Side-chain substitutions in a nanobody against PTPN20

This site on the human tyrosine phosphatase PTPN20 poses a mixed chemical problem: its loops and an adjoining helix present acidic, basic and hydrophobic side chains together, so a binder must cover nonpolar surface while satisfying nearby polar groups. All structures and binding outcomes described here come from computational prediction, not measurement.

Target sequence: IMQEFMALELKNLPGEFNSGNQPSNREKNRYRDILPYDSTRVPLGKSKDYINASYIRIVNCGEEYFYIATQGPLLSTIDDFWQMVLENNSNVIAMITREIEGGIIKCYHYWPISLKKPLELKHFRVFLENYQILQYFIIRMFQVVEKSTGTSHSVKQLQFTKWPDHGTPASADSFIKYIRYARKSHLTGPMVVHCSAGIGRTGVFLCVDVVFCAIVKNCSFNIMDIVAQMREQRSGMVQTKEQYHFCYDIVLEV

Starting nanobody: EVQLVESGGGVVQPGGSLRLSCAASGFTVREYELYWYRQAAGIERELIASITSGGSTNYADSVKGRFTISRDNSENTMYLQMNSLRAEDTGLYYCVKGYRSYYDERYHLDYWGQGTLVTVSS

Computed backbone of the complex, before any changes:
């Protein structure tokens, strides 16, 4: 496991970060050093505007699994985030962070606060239709309305609330249930998955989701290969050796 | 384009007070760590006060209890209230915007204003 992680860390991947490094886009990044590759970044609209987000396609046993890995939205990028979700027809958002951890803002509150008042954005109106608070994650049902057309989209957000400030969960069971629920909720478009930076916890989620799908289909899988594919499309996916080891730990529990 | 414009500097007697302002454009002050730095003649720039996006503040020992950093998110402006001023507070005061680096877990200084001069003289 350690040798695999070190091999992944030492691999030199060609790719450029010019769009994220443009002066006009620097303030759209939560972290200056976590950027999407130009070749795989998610464009916004016809002008291909910038958001810190990457398309991730993982192939295993002839099956393709499609995701968007992204940072936790900033106050200034909330409109862009919802635009991305709608333009890609995504119906699931997996949020693997609390808003504040260790006194540090990890993700801005990008959804409506209450059932009564919608979130008013420049081009969209987001309604919270329903929510359910479970022991380890929160389910929120949104209706997103594009103001110019009146078009309406249903989006389910699943916020995992039990990831510790440091390391990985002591028990894999709650995270396993979370991932399975997210997969079962998926209907259209890529799953949008984010934590704070969109690489660590997000990478673990994607890896484990692919493995679970492989197990259900009685197919083989290779965690090192899955992580290698992700890293080609968003730099640094599965950030730490502890997170990498956790991917194996979860598989052993299933 | 990111811009930081300081104002409110001037000449004041020891024991007096000044309030510095930093008007920001090209970013939202609420989202970033912001700093006041001071540079006296012949000395390196010194961190005086900071405020995090969450509102937590920190102060250099030399100004603690006398200076207060604050911000007005609706005006996109940061302030430094300076009370009980001393001769050693004389210097050029800079408003600074930071950014976060993920891998080294440190703040980094990004954009600096041009500075506003504070002179404390008897």
């Amino acid at each position: 496991i350690m040798q695999e992680f070190m091999a992944l860390e030492l691999k030199n991947l060609p790719g450029e970060f010019n769009s994220g490094n443009q002066p006009s886009n620097r303030e759209k990044n939560r972290y200056r050093d976590i950027l999407p590759y130009d070749s795989t970044r998610v464009p916004l609209g016809k002008s291909k505007d910038y958001i810190n987000a990457s398309y991730i396609r993982i192939v295993n046993c002839g099956e393709e699994y499609f995701y968007i890995a992204t940072q936790g939205p900033l106050l200034s990028t909330i409109d862009d985030f919802w635009q991305m979700v709608l333009e890609n027809n995504s119906n699931v958002i997996a949020m693997i962070t609390r808003e504040i951890e260790g006194g540090i803002i990890k993700c801005y509150h990008y959804w409506p606060i209450s059932l009564k008042k919608p979130l008013e954005l420049k081009h969209f109106r987001v309604f919270l239709e329903n929510y359910q608070i479970l022991q380890y994650f929160i389910i929120r049902m949104f209706q997103v309305v594009e103001k110019s057309t009146g078009t309406s989209h249903s989006v389910k957000q699943l916020q995992f609330t039990k990831w510790p400030d440091h390391g990985t969960p002591a028990s894999a069971d709650s995270f396993i249930k979370y991932i399975r629920y997210a997969r079962k909720s998926h209907l259209t478009g890529p799953m949008v998955v984010h934590c704070s930076a969109g690489i660590g916890r997000t990478g673990v989620f994607l890896c484990v989701d692919v493995v679970f799908c492989a197990i259900v289909k009685n197919c083989s899988f290779n965690i090192m290969d899955i992580v290698a594919q992700m890293r080609e499309q968003r730099s640094g996916m599965v950030q730490t050796k502890e997170q990498y080891h956790f991917c194996y730990d979860i598989v052993l529990e299933v | 384009e990111v811009q930081l414009v300081e104002s409110g500097g001037g000449v004041v007697q020891p024991g007096g007070s000044l309030r510095l302002s930093c008007a920001a454009s090209g970013f939202t002050v609420r989202e970033y760590e912001l700093y006041w730095y001071r540079q006296a003649a012949g000395i390196e720039r010194e961190l005086i006060a900071s405020i995090t996006s969450g509102g937590s503040t920190n102060y250099a020992d030399s100004v603690k209890g006398r200076f207060t950093i604050s911000r007005d998110n609706s005006e996109n402006t940061m302030y430094l209230q300076m009370n009980s001023l001393r001769a050693e507070d004389t210097g050029l005061y800079y408003c600074v915007k930071g950014y976060r680096s993920y891998y080294d877990e440190r703040y980094h200084l990004d954009y600096w204003g041009q500075g506003t001069l504070v002179t404390v003289s008897s």

Numbering runs sequentially along each chain and follows no antibody scheme. Initially, binder Arg100 to Tyr103 in CDR3 lie along target Tyr31 to Ile34, while binder Glu31 in CDR1 meets target Leu74, Leu75 and Ser76. Each step modifies the incumbent, the best design so far.

Step 1 changes binder Arg30 to Leu, Glu105 to Ser and Tyr111 to His, giving a slightly poorer predicted binder. Arg30 grazes target Tyr108, and leucine only brushes that residue, Leu75 and Ile105. Binder position 105 stays unengaged, while His111 loses the tyrosine's faint contact with target Arg26 and Glu27.

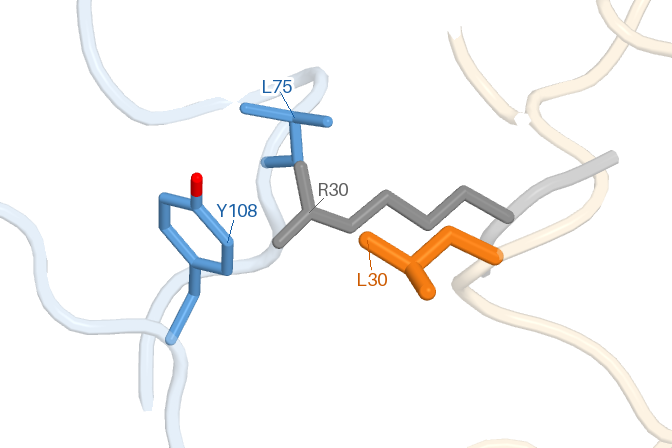
Binder Arg30 to Leu near target Leu75 and Tyr108, with the old side chain gray, the new one orange and target residues blue. In every panel, a dashed line is a polar contact in that particular model; the description keeps to bonds found in a majority of the models.

Step 2 pairs Ser53 to Tyr with Tyr111 to His and is predicted to destabilize the complex. In CDR2, Ser53 skims target Ile105, whereas tyrosine rests against it and hydrogen-bonds to target Arg30. His111 again makes no lasting contact. The added interactions do not explain the decline.

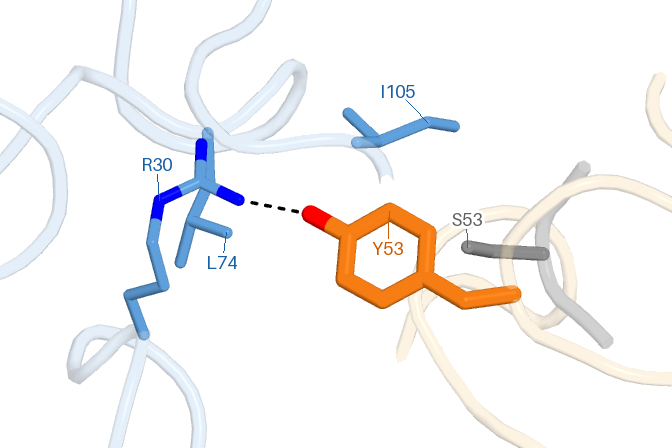
Binder Ser53 to Tyr with target Arg30, Leu74 and Ile105.

Step 3 combines Arg30 to Ser, Thr52 to Tyr and Tyr111 to His. This variant is expected to be a weaker binder. Position 30 trades a glancing contact with target Tyr108 for one with Ile105, and neither Tyr52 nor His111 engages the target, so the new rings bring no evident packing.

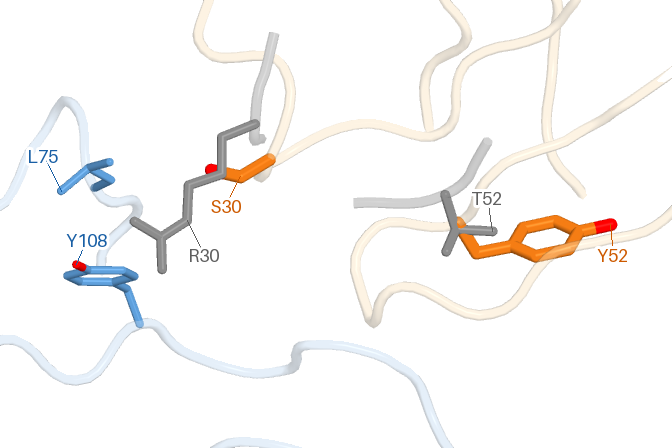
Binder Arg30 to Ser and Thr52 to Tyr, with target Leu75 and Tyr108.

Step 4, Thr28 to Ile with Tyr111 to His, yields a poorer predicted binder. Isoleucine in CDR1 lies against target Leu75 and Ser76, where threonine scarcely reached Leu75. Binder Thr52 gains a hydrogen bond to the target Gly103 backbone, and Ser53 settles against target Ile105. Only the faint contacts of Tyr111 disappear, leaving the cause unclear.

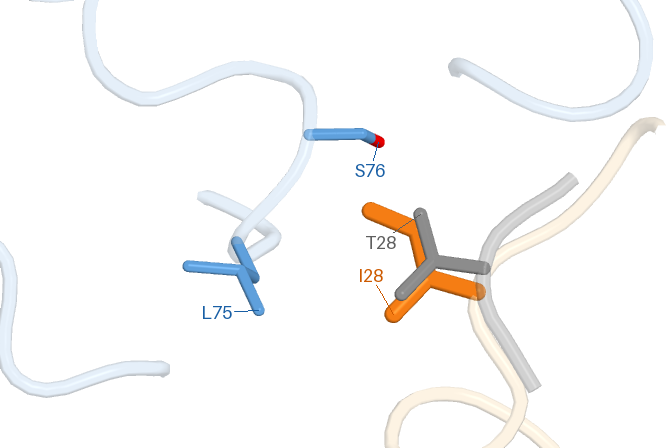
Binder Thr28 to Ile beside target Leu75 and Ser76.

Step 5 introduces Arg30 to Tyr, Ser53 to Asp, Gly54 to Ser, Tyr107 to Trp and Tyr111 to His. The design is expected to be a far stronger binder and becomes the incumbent. Where glycine had no steady contact, Ser54 hydrogen-bonds to the target Gly103 backbone and joins Asp53 against target Ile105. Binder Tyr30, Trp107 and His111 lack steady partners. Target Glu27 gains packing from binder Lys97 but loses its side-chain hydrogen bond with binder Tyr32. Small polar CDR2 residues plausibly suit a loop offering both backbone and hydrocarbon, although no substitution is isolated.

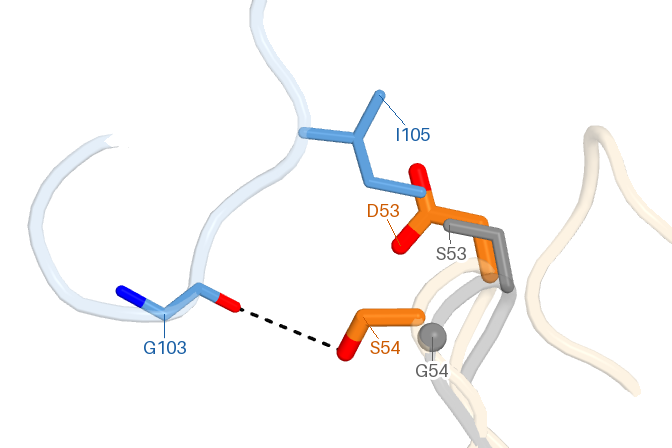
Binder Gly54 to Ser and Ser53 to Asp, with target Gly103 and Ile105.

Step 6 makes Tyr30 to Leu, Val96 to Ala and Lys97 to Arg, which together are predicted to destabilize the complex greatly. Arg97 keeps the salt bridge to target Glu27 but loses lysine's packing. Binder Val2 and Phe27 also lose their packing there, and Tyr32 bonds to that glutamate's side chain instead of its backbone. New hydrogen bonds, from the Leu30 backbone to target Tyr108 and from binder Tyr99 to target Arg32, do not compensate. The bulkier arginine may disturb the cluster around Glu27, or Ala96, which has no steady target contact, may support CDR3 less well.

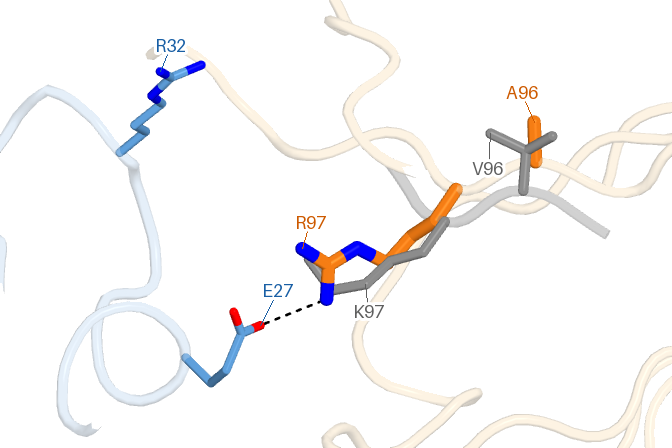
Binder Lys97 to Arg and Val96 to Ala, with target Glu27 and Arg32.

Step 7, Tyr30 to Arg with Arg106 to Lys, produces a better predicted binder, and both substitutions are carried forward. Unlike the tyrosine, Arg30 leans on target Leu75 and Tyr108, and its backbone hydrogen-bonds to the latter. Its long, flexible chain may help, though an indirect effect of the unengaged position 106 remains possible.

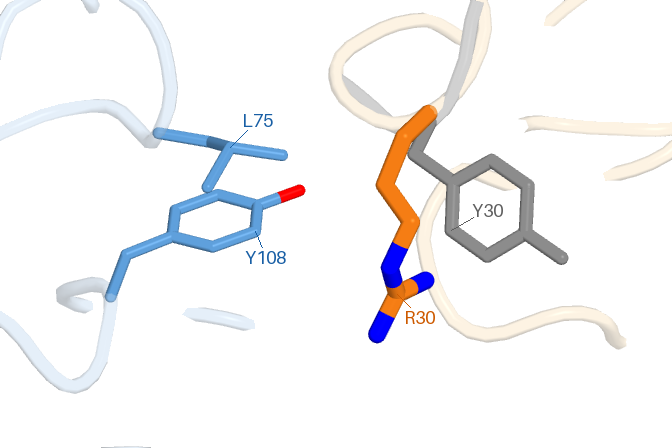
Binder Tyr30 to Arg near target Leu75 and Tyr108.

Step 8 changes Arg30 to Leu, Ser56 to Tyr and Lys106 to Arg. Predicted binding is essentially unchanged, and the incumbent stays. Leucine gives up arginine's packing and backbone bond, only brushing target Leu75. Tyr56 newly grazes target Gly103, and Arg106 finds no partner. Either the lost contacts matter little or another substitution offsets them.

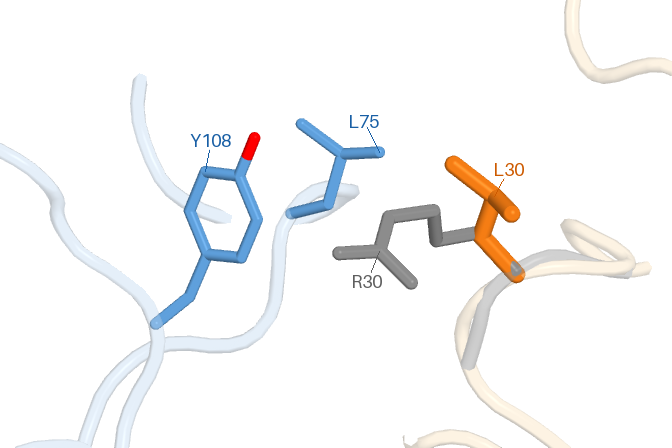
Binder Arg30 to Leu with target Leu75 and Tyr108.

Step 9 combines Arg30 to Leu, Asp53 to Glu and Lys106 to Arg, and is predicted to destabilize the complex slightly. Leu30 keeps only the backbone bond to target Tyr108. Glutamate meets target Ile105 as aspartate did, so its extra methylene appears to offer nothing.

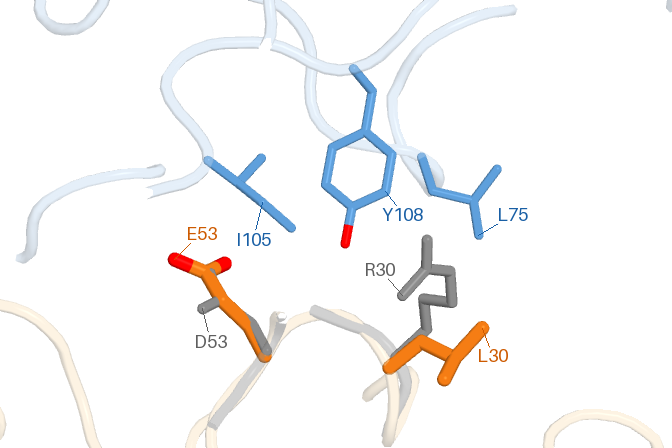
Binder Arg30 to Leu and Asp53 to Glu, with target Leu75, Ile105 and Tyr108.

In step 10, Val29 to Phe accompanies Arg30 to Leu and Lys106 to Arg, giving a far poorer predicted binder. Neither residue at position 29 holds the target, and Leu30 touches it only lightly. Binder Glu31 loses its packing against target Leu75 and its hydrogen bonds to Ser76, pairing instead with target Arg30, while binder Thr28 takes up contacts with Leu75 and Ser76. Because the two accompanying substitutions were tolerated in step 8, the likeliest inference is that the bulky phenylalanine reshapes CDR1.

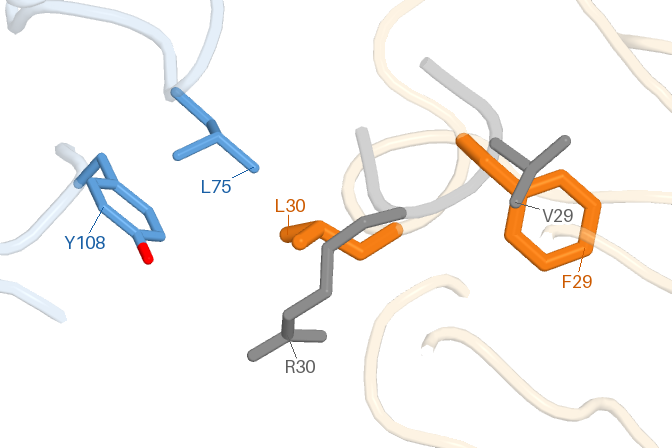
Binder Arg30 to Leu and Val29 to Phe, with target Leu75 and Tyr108.

Step 11 makes Arg30 to Leu, Lys106 to Arg and His108 to Glu. The result is expected to be a weaker binder. Leu30 merely skims target Leu75. Binder position 108, previously unengaged, forms a salt bridge with target Arg32 as binder Asp110 loses its own, and binder Tyr99 gains contacts with target Arg26 and Asn29. The new carboxylate seems to displace an existing partner and rearrange CDR3.

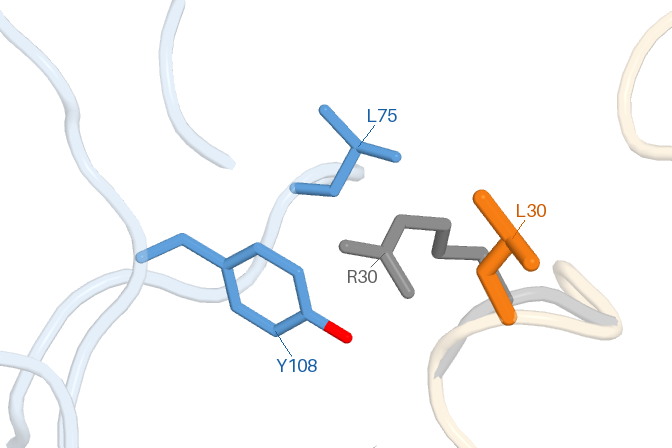
Binder Arg30 to Leu beside target Leu75 and Tyr108.

Step 12, comprising Arg30 to Leu, Thr52 to Arg and Lys106 to Arg, is predicted to destabilize the complex slightly. Position 30 retains just a faint contact with target Leu75. Arg52, like threonine and tyrosine before it, has no steady contact in this variant, so its charge goes unpaired across the interface.

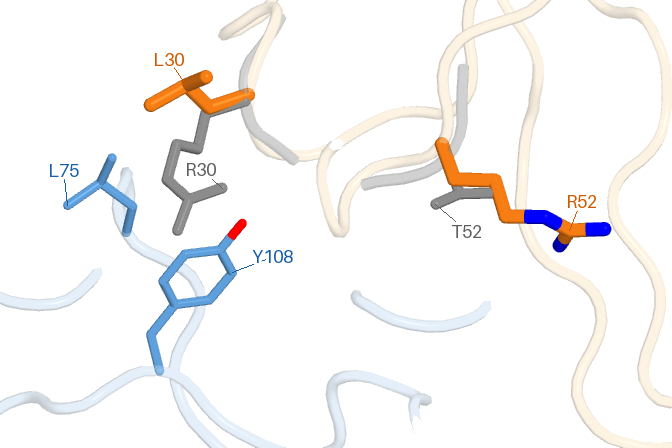
Binder Arg30 to Leu and Thr52 to Arg, with target Leu75 and Tyr108.

Step 13 introduces Arg30 to Leu, Glu33 to His, Ser54 to Thr, Ser101 to Thr and His111 to Val. The set is predicted to stabilize the complex slightly and is carried forward. Thr54 stays against target Ile105 without serine's bond to Gly103, and Thr101 replaces a hydrogen bond to target Asp33 with packing. Binder Tyr103 now reaches target Ile199. Leu30 grazes target Leu75, while binder positions 33 and 111 remain unengaged. Added nonpolar contact may outweigh the lost bonds, but credit cannot be divided.

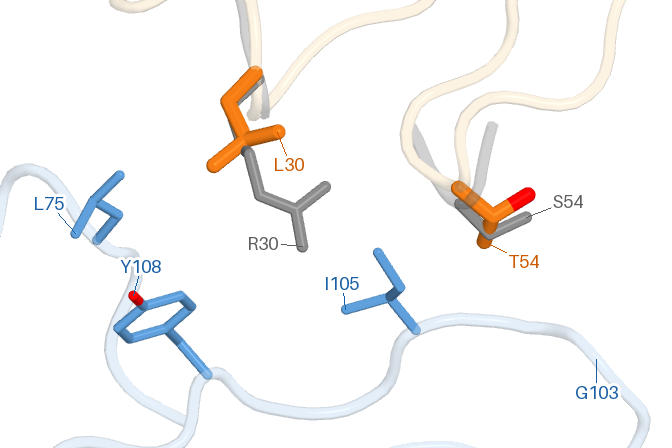
Binder Ser54 to Thr and Arg30 to Leu, with target Leu75, Gly103, Ile105 and Tyr108.

Step 14 changes Thr28 to Ile, Leu30 to Arg and Thr54 to Ser, leaving predicted binding about the same and the incumbent in place. Ile28 turns threonine's light touch on target Leu75 and Ser76 into packing, again without evident benefit. Arg30 only brushes target Leu75 and Tyr108, and Ser54 meets target Ile105 as threonine did.

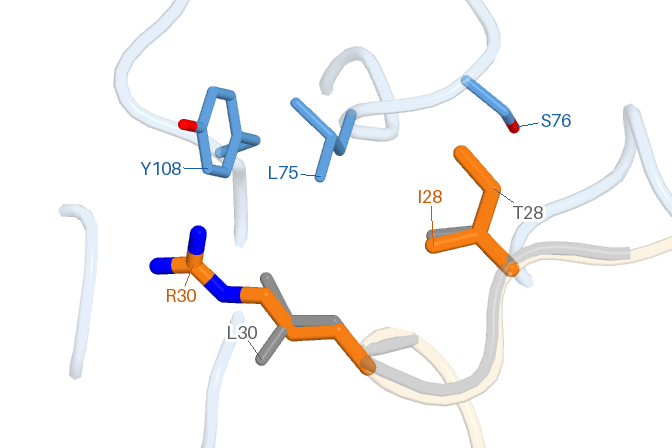
Binder Thr28 to Ile and Leu30 to Arg, with target Leu75, Ser76 and Tyr108.

The best design overall comes from step 13. Its interface is modelled with confidence, and it is expected to be a far stronger binder than the start, from which it differs by Leu30, His33, Asp53, Thr54, Thr101, Lys106, Trp107 and Val111.

Final nanobody: EVQLVESGGGVVQPGGSLRLSCAASGFTVLEYHLYWYRQAAGIERELIASITDTGSTNYADSVKGRFTISRDNSENTMYLQMNSLRAEDTGLYYCVKGYRTYYDEKWHLDVWGQGTLVTVSS

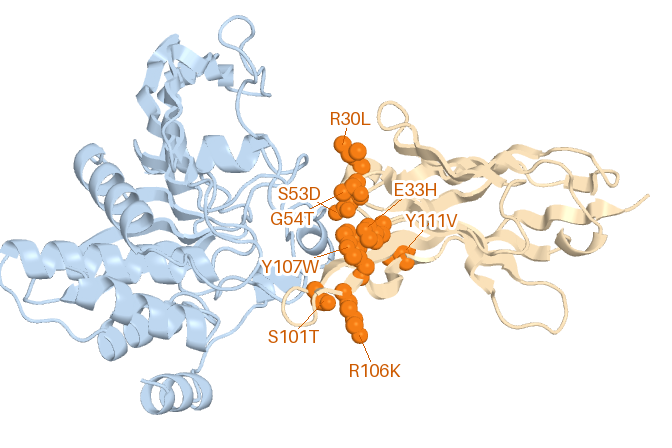
The whole final complex, with the target pale blue, the binder pale orange and side chains that differ from the start as orange spheres.

The predictions favor a binder that keeps an aromatic CDR3 core, although its tyrosines were never varied. Tyr102 lies among target Tyr31, Ile34, Ala197, Ile199 and Gln239, Tyr103 covers target Ile34 and Ile199, and Tyr99, Asp110 and the Arg100 backbone hold target Arg32. They also favor binder Lys97, with Val2, Phe27 and Tyr32, around target Glu27; binder Glu31 hydrogen-bonded to target Leu75 and Ser76; and compact polar residues, Asp53 with Ser54 or Thr54, against target Ile105. Binder position 30 accepts arginine or leucine. With the caution that substitutions always came in groups, the predictions argue against aromatic bulk at binder positions 29, 52 and 53, Ala96 combined with Arg97, and an acid at position 108 that competes for target Arg32.